Scientist: The target is an HK97-gp10 family putative phage morphogenesis protein from Peptostreptococcaceae: MEIKITSDAEKILKKFNNTATVEKDVSKLVKDTLYNIEKDAKRDCPVDTGRLRGSITTNIISTYSGEVGTNVEYADYVNSGTRYQEAQPYFDSAVENNEDKFNDTLDEIIERLLE

The starting design is a 63-residue minibinder: QNLSISIEIYPVELKSGRVVMLSRPRRPPDPKKVDVPPHAAGPLTPEERAEVERLMEELARRQ

The two are predicted to dock like this:
Amino acid sequence: MEIKITSDAEKILKKFNNTATVEKDVSKLVKDTLYNIEKDAKRDCPVDTGRLRGSITTNIISTYSGEVGTNVEYADYVNSGTRYQEAQPYFDSAVENNEDKFNDTLDEIIERLLE
Amino acid sequence: QNLSISIEIYPVELKSGRVVMLSRPRRPPDPKKVDVPPHAAGPLTPEERAEVERLMEELARRQ
Repeated sequence: MEIKITSDAEKILKKFNNTATVEKDVSKLVKDTLYNIEKDAKRDCPVDTGRLRGSITTNIISTYSGEVGTNVEYADYVNSGTRYQEAQPYFDSAVENNEDKFNDTLDEIIERLLE
Repeated sequence: QNLSISIEIYPVELKSGRVVMLSRPRRPPDPKKVDVPPHAAGPLTPEERAEVERLMEELARRQ
């Protein structure tokens, strides 16, 4: 099944005089937010062997999307804790530290679209 | 990935002509993912809010 919402979004943005500026601003916001989460998570990572810290990476997928994370098998046990291990929420805290700025900046971008 | 978060946003135009930035909703909520509420320039009318809810359901099905 074809994903049509992304295609419609490009058509919608082309209706406005500042489409290229909005796409640039959104792309920058996505990138900056994910890289700042990576930075904060690496800074706060409690395991200092370098394997977990070095494994935290960012992947930018499109203008409107991307991800940051790690494939290390014990990463979530450290972050969220277990029955036997107290949580050390290096990743969740990194996300929380960046949520407000992301939402505020996105609001500013959409306000400019409607000028 | 064993621990990750993703951002995925979609600009859409409502019937009223207003543009809203939506994100892919989680069902059930996943604390490990960025929860991006719909973004619009100002409060949505009840009709616009209903339209946004329908679109968010459609996004959820397209995963």

Where do they meet?

Colleague: The binder's first strand pairs with the target's backbone from Tyr64 to Thr70, and its side chains rest against neighbouring helices. Two more binder strands reach the target helix bearing Phe102 and Leu106. Every structure here, and every gain, loss or tie, is a computational estimate rather than a measurement.

Scientist: Do Q1P and P37N together leave binding intact?

Colleague: Yes, and they are predicted to improve it, so both enter the current lead. Binder Gln1, in a loop, touched target Gly69 and hydrogen-bonded to Asn71; proline only grazes Thr70 and Asn71. Position 37, on the third strand, brushes target Asn103 either way. Elsewhere, binder Arg27 gains a salt bridge to target Asp92, and Ser23 meets target Phe102. Those may help, but neither mutation can be credited alone.

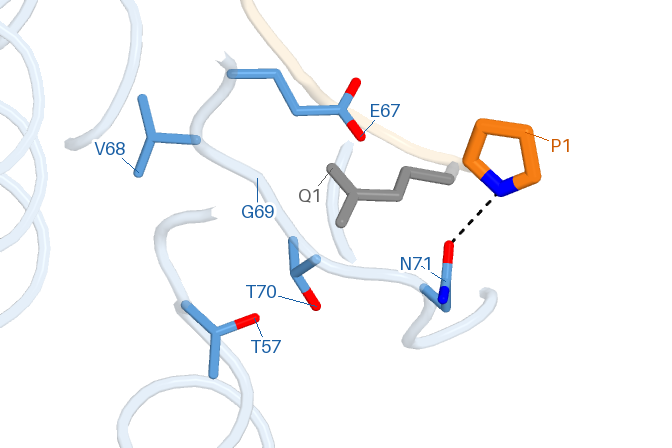
Q1P near target Thr70 and Asn71, with the old side chain gray, the new one orange and target residues blue. In every panel, a dashed line is a polar contact in that particular model; a bond that most other predictions lack is treated as absent in the text.

Scientist: Is binding preserved in the I9K variant?

Colleague: No, predicted binding falls sharply. Binder Ile9, on the first strand, lay against target Tyr64, Phe102 and Leu106. With lysine, no reliable pose emerges, probably because this oily pocket cannot accommodate a charge.

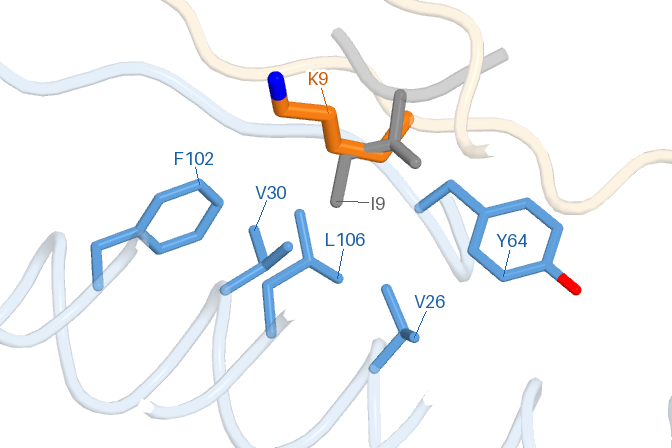
I9K beside target Val26, Tyr64, Phe102 and Leu106.

Scientist: Compared with the current lead, does L3I with R27E bind better?

Colleague: No, predicted binding declines. Binder Leu3, on the first strand, touched target Ala75, Asp76, Asn79 and Phe91; isoleucine keeps all but Asp76. On the second strand, glutamate forfeits Arg27's bridge to target Asp92. The charge reversal is a plausible cause, though this step cannot separate the two.

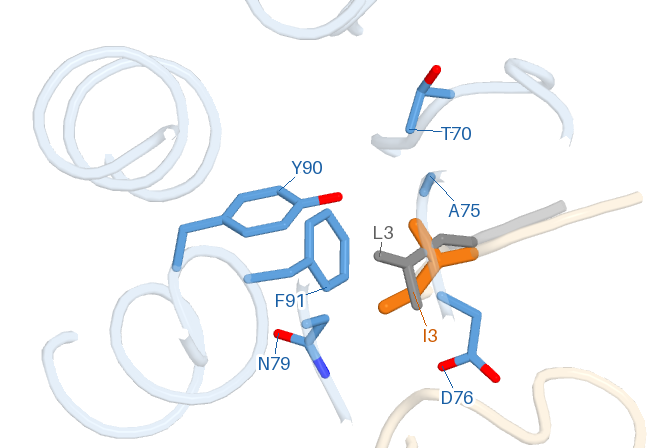
L3I among target Ala75, Asp76, Asn79 and Phe91.

Scientist: Does P28L leave binding intact?

Colleague: Yes, and the prediction improves, so Leu28 joins the current lead. Neither residue at this second-strand position steadily touches the target. However, binder Arg27 gains a hydrogen bond to target Ser80, and Pro29 settles against target Asp76. Removing proline's backbone constraint may let these neighbours sit better.

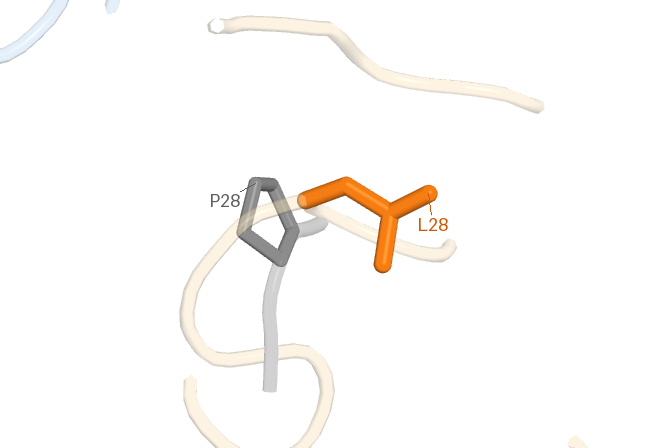
P28L, with no target residue close enough to be drawn.

Scientist: Is binding preserved with I9E?

Colleague: No, it is predicted to be far weaker. Binder Ile9's fit against target Tyr64, Phe102 and Leu106 gives way to an uncertain pose. Both charges fare badly, which suggests the cost lies in burying either one.

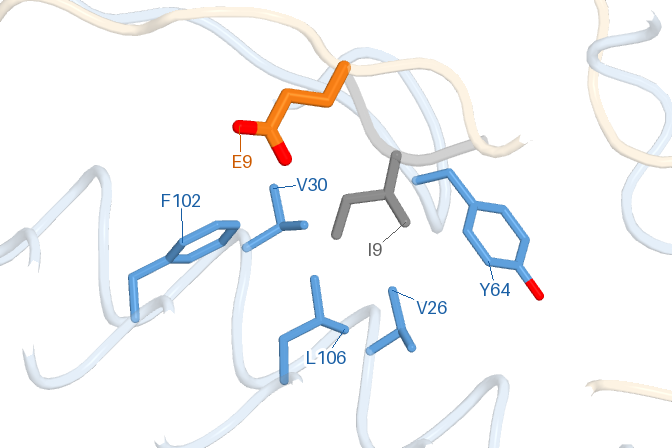
I9E laid onto the earlier design's pose, near target Tyr64, Phe102 and Leu106.

Scientist: Does L3T improve on the current lead?

Colleague: No, computed binding declines. Threonine keeps the backbone pairing with target Thr70, touches Phe91 and hydrogen-bonds to Asp76's backbone, but loses leucine's packing on Ala75 and Asn79. Binder Arg27 also loses its links to target Asp76 and Ser80. A small polar residue seems a poor substitute for hydrophobic bulk here.

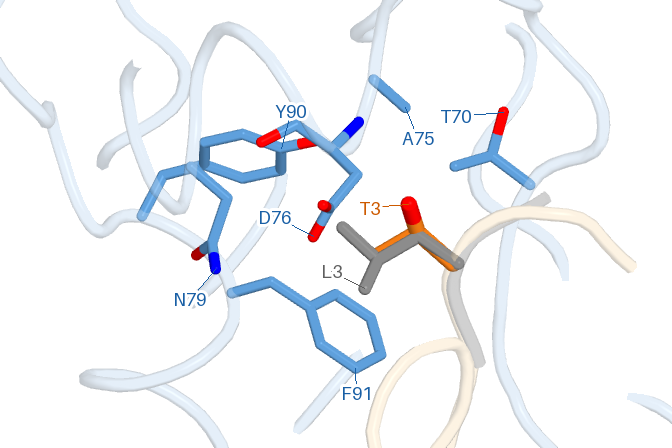
L3T near target Thr70, Asp76 and Phe91.

Scientist: Does R27D leave binding intact?

Colleague: No, it severely impairs predicted binding. In the current lead, binder Arg27 forms salt bridges with target Asp76 and Asp92 and hydrogen-bonds to Ser80. Aspartate loses these and puts a negative charge near Asp92. This lone mutation suggests that the acidic patch needs a positive partner.

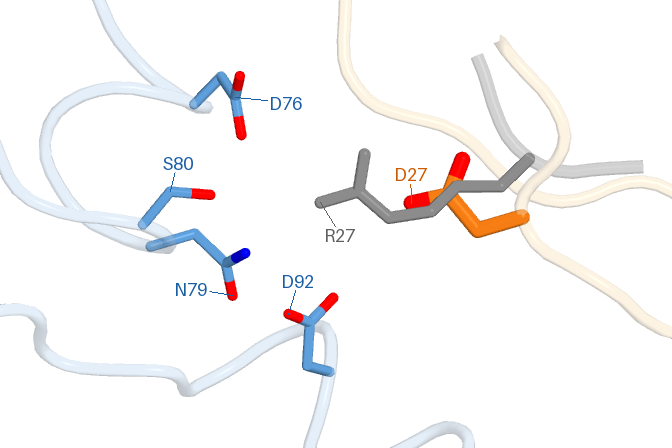
R27D facing target Asp76, Ser80 and Asp92.

Scientist: Is binding preserved in the I9V variant?

Colleague: Yes, essentially preserved in the model, so the current lead stays. Valine keeps the backbone bond to target Tyr64 and the contact with Leu106, and touches Val26 instead of packing against Tyr64 and Phe102. The pocket apparently accepts a slightly smaller hydrophobic residue.

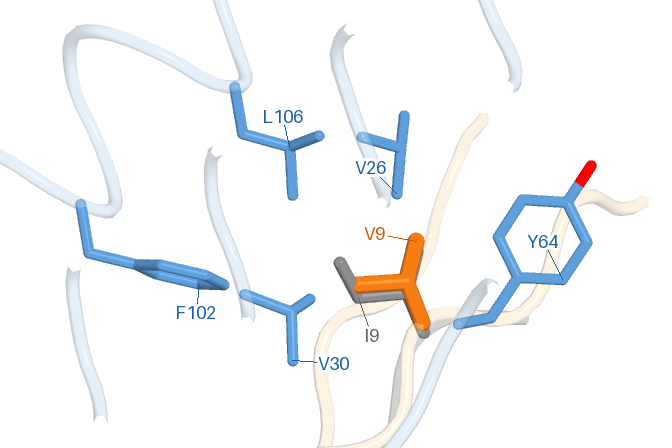
I9V beside target Val26, Phe102 and Leu106.

Scientist: Does R27Q with E58R beat the current lead?

Colleague: No, predicted binding drops steeply. Glutamine holds none of binder Arg27's links to target Asp76, Ser80 and Asp92. In the binder's helix, Glu58 had no steady contact, and arginine just skims target Ile3. The effects are entangled, but losing the positive charge at 27 may be costly even without repulsion.

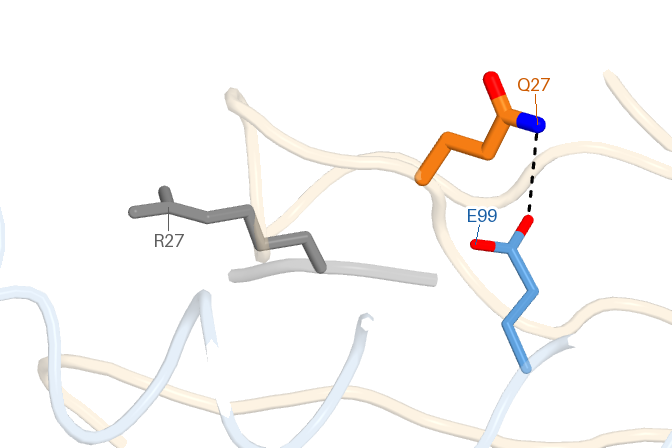
R27Q near target Glu99, with the old binder laid onto the new pose.

Scientist: Do I9S and A41T leave binding intact?

Colleague: No, the predicted loss is large. Binder Ser9 keeps the backbone bond to target Tyr64 but none of isoleucine's packing. In a binder loop, Thr41 adds target Ile110 to alanine's contacts with Glu111 and Leu114. The emptied pocket at 9 is the likelier cause, suggesting that strand pairing alone is insufficient.

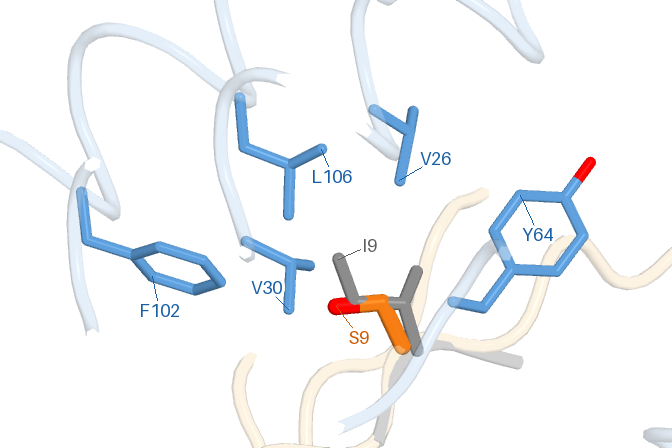
I9S beside target Tyr64, Phe102 and Leu106.

Scientist: Is binding preserved with P11F and P25Q?

Colleague: Preserved and improved, by the prediction, and both enter the current lead. Binder Pro11, on the first strand, touched target Ala9, Leu13 and Tyr64. Phenylalanine keeps those and also reaches Ile12, Val22 and Val26. On the second strand, Pro25 had no steady contact, and glutamine grazes target Phe102. Filling the hydrophobic hollow could explain the gain, even as binder Arg27 loses its bridge to target Asp76, but the mutations come together.

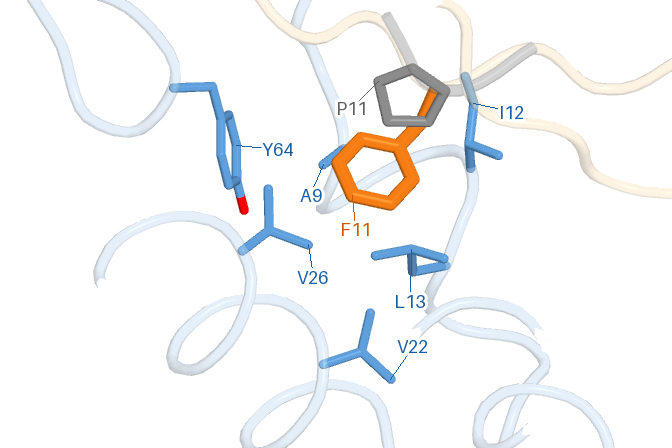
P11F among target Ala9, Ile12, Leu13, Val22, Val26 and Tyr64.

Scientist: Does Q25A improve on that new lead?

Colleague: No, predicted binding is on a par. Alanine gives up binder Gln25's faint touch on target Phe102. That side chain therefore seems dispensable, although removing the earlier proline might still have mattered.

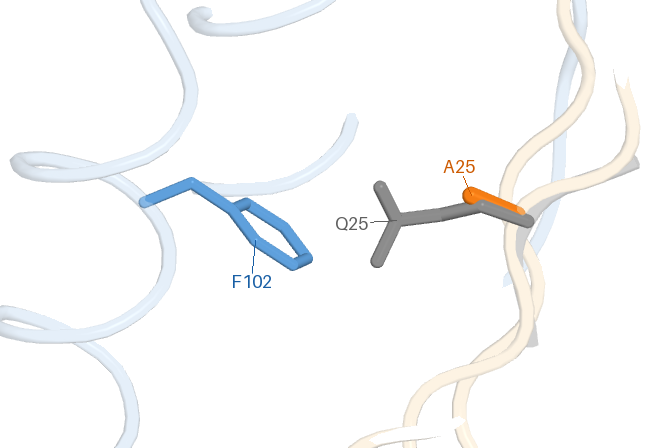
Q25A near target Phe102.

Scientist: Do P1G and I5V leave binding intact?

Colleague: Yes, essentially untouched in the prediction. Binder Gly1 brushes target Thr70 and Asn71, much as proline did. On the first strand, Val5 retains isoleucine's backbone bond to target Val68 and its packing against Phe91 and Val95, so the smaller hydrophobic residue appears sufficient.

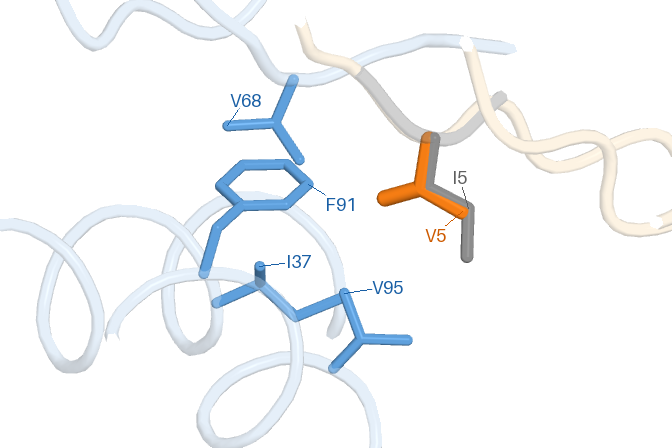
I5V beside target Val68, Phe91 and Val95.

Scientist: Is binding preserved with P1Y and H39Q?

Colleague: No, it is predicted to be reduced. Where proline made only glancing contact, binder Tyr1 hydrogen-bonds to target Thr57 and lies against Glu67, Gly69 and Thr70. On the third strand, His39 touched target Asn103 and Leu106 and hydrogen-bonded to Asp107; glutamine keeps only Leu106. That loss may outweigh the tyrosine's additions, though either mutation could be responsible.

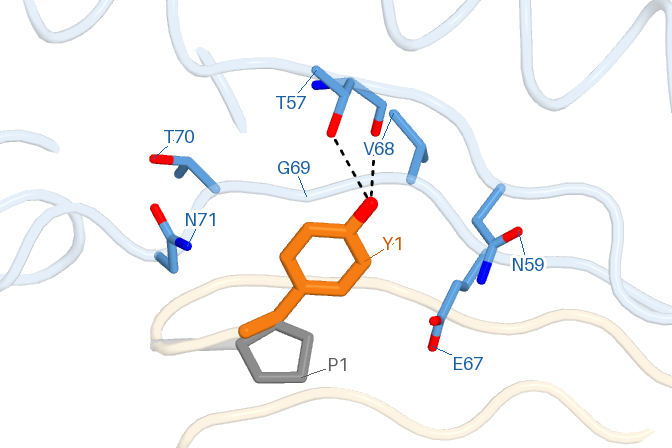
P1Y near target Thr57, Glu67, Gly69 and Thr70.

Scientist: Does N2Y with E58G bind better than the current lead?

Colleague: No, computed binding is level. Binder Asn2, opening the first strand, hydrogen-bonded to the backbone of target Thr70, Asn71 and Val72; tyrosine merely rests against Asn71. Gly58 drops the contact that glutamate now makes with target Ile5. The contacts don't explain why these losses cost so little.

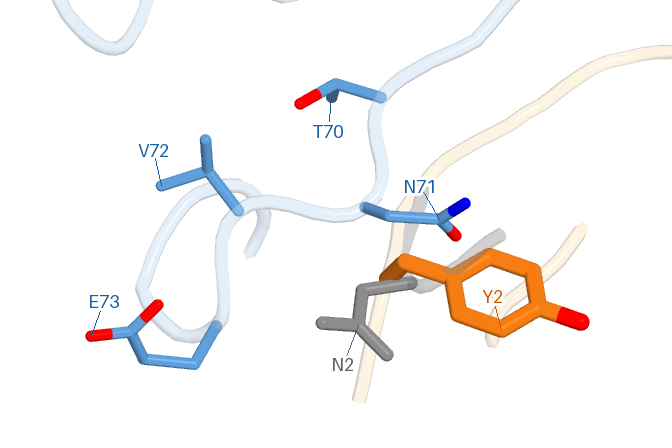
N2Y beside target Thr70, Asn71 and Val72.

Scientist: Do M21L and R62Y leave binding intact?

Colleague: Yes, with essentially no predicted change. On the binder's second strand, leucine covers target Leu106 and Ile110 as methionine did, a like-for-like hydrophobic swap. In the binder's final loop, Arg62 hydrogen-bonded to the backbone of target Ile5, while tyrosine finds no steady partner.

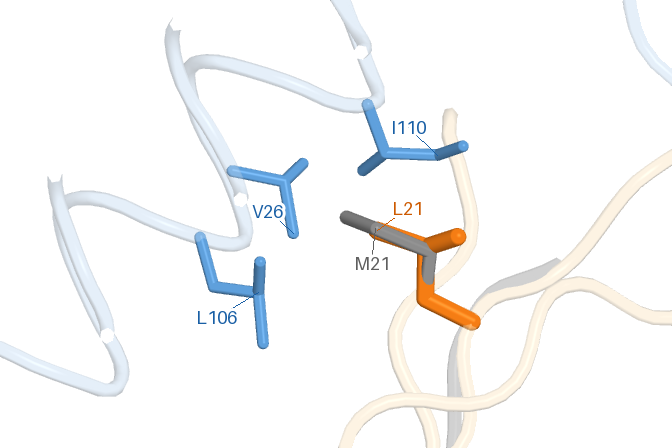
M21L against target Leu106 and Ile110.

Scientist: Is binding preserved with R62W alone?

Colleague: Yes, the model has it essentially preserved. Tryptophan trades arginine's hydrogen bond for contact with target Glu2, and binder Leu55 and Leu59 lose touch with target Ile5. The grip on the target's N-terminal tail seems to contribute little.

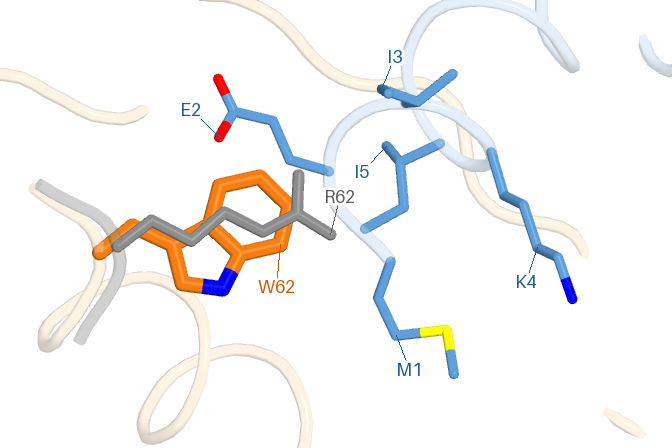
R62W beside target Glu2 and Ile5.

Scientist: Does Q25L with R62M improve on the current lead?

Colleague: No, they are predicted to be about equal. Binder Leu25 sits against target Phe102 more fully than glutamine, while Met62 loses the hydrogen bond and only skims target Ile5. Binder Arg27 regains target Asp76 and Ser80, but other contacts slip, including binder Leu3's with target Tyr90. Extra contacts need not bring a net gain.

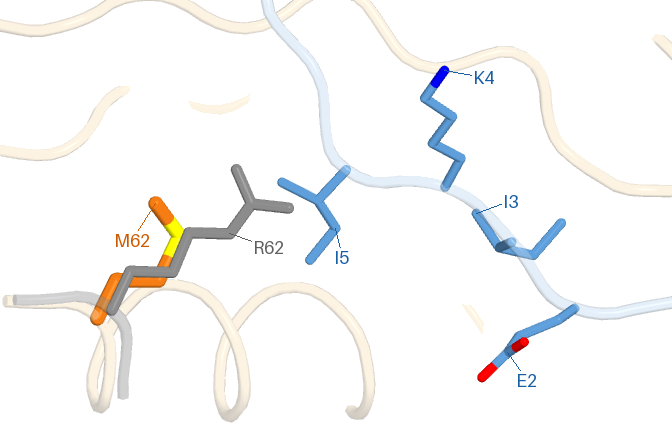
R62M near target Glu2 and Ile5.

Scientist: Do L3I and F11I leave binding intact?

Colleague: Yes, predicted binding is about the same. Binder Ile3 keeps target Ala75, Asn79 and Phe91 but loses Asp76 and Tyr90. Binder Ile11 keeps target Ala9, Ile12, Leu13 and Tyr64, loses Val22 and Val26, and adds a backbone hydrogen bond to Ser7. So an aromatic ring at 11 appears optional, and R27E looks the likelier cause of the earlier decline with L3I.

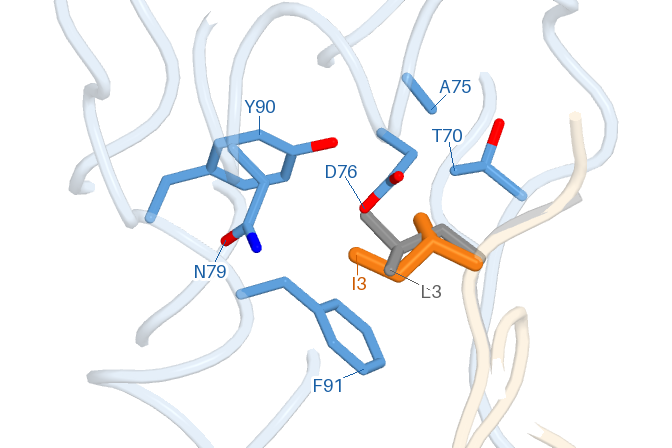
L3I near target Ala75, Asn79, Tyr90 and Phe91.

Scientist: Which design comes out best overall?

Colleague: The one carrying Q1P, P11F, P25Q, P28L and P37N. It has a confidently modelled interface and is predicted to bind far better than the start.

Its sequence is: PNLSISIEIYFVELKSGRVVMLSRQRRLPDPKKVDVNPHAAGPLTPEERAEVERLMEELARRQ

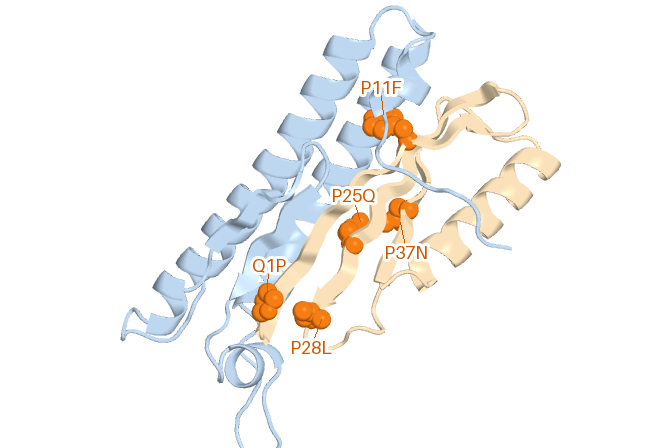
The whole final complex, with the target pale blue, the binder pale orange and side chains that differ from the start as orange spheres.

Scientist: What does this target want from a binder?

Colleague: The predictions favor a strand paired along target Tyr64 to Thr70, with hydrophobic side chains at binder positions 3, 5, 7, 9 and 11. Position 9 takes isoleucine or valine against target Val26 and Leu106. Position 3 takes leucine, or probably isoleucine, near target Phe91, and position 11 suits phenylalanine or isoleucine. Position 7 is never varied, so its role is inferred from contacts alone.

Beside that strand, they favor arginine at binder position 27 facing target Asp92, leucine over proline at 28, methionine or leucine at 21 and, less certainly, histidine at 39 for target Asp107. Binder positions 25 and 62 look tolerant. The things to avoid are a charge or a small polar residue at 9, threonine at 3, and any loss of the positive charge at 27.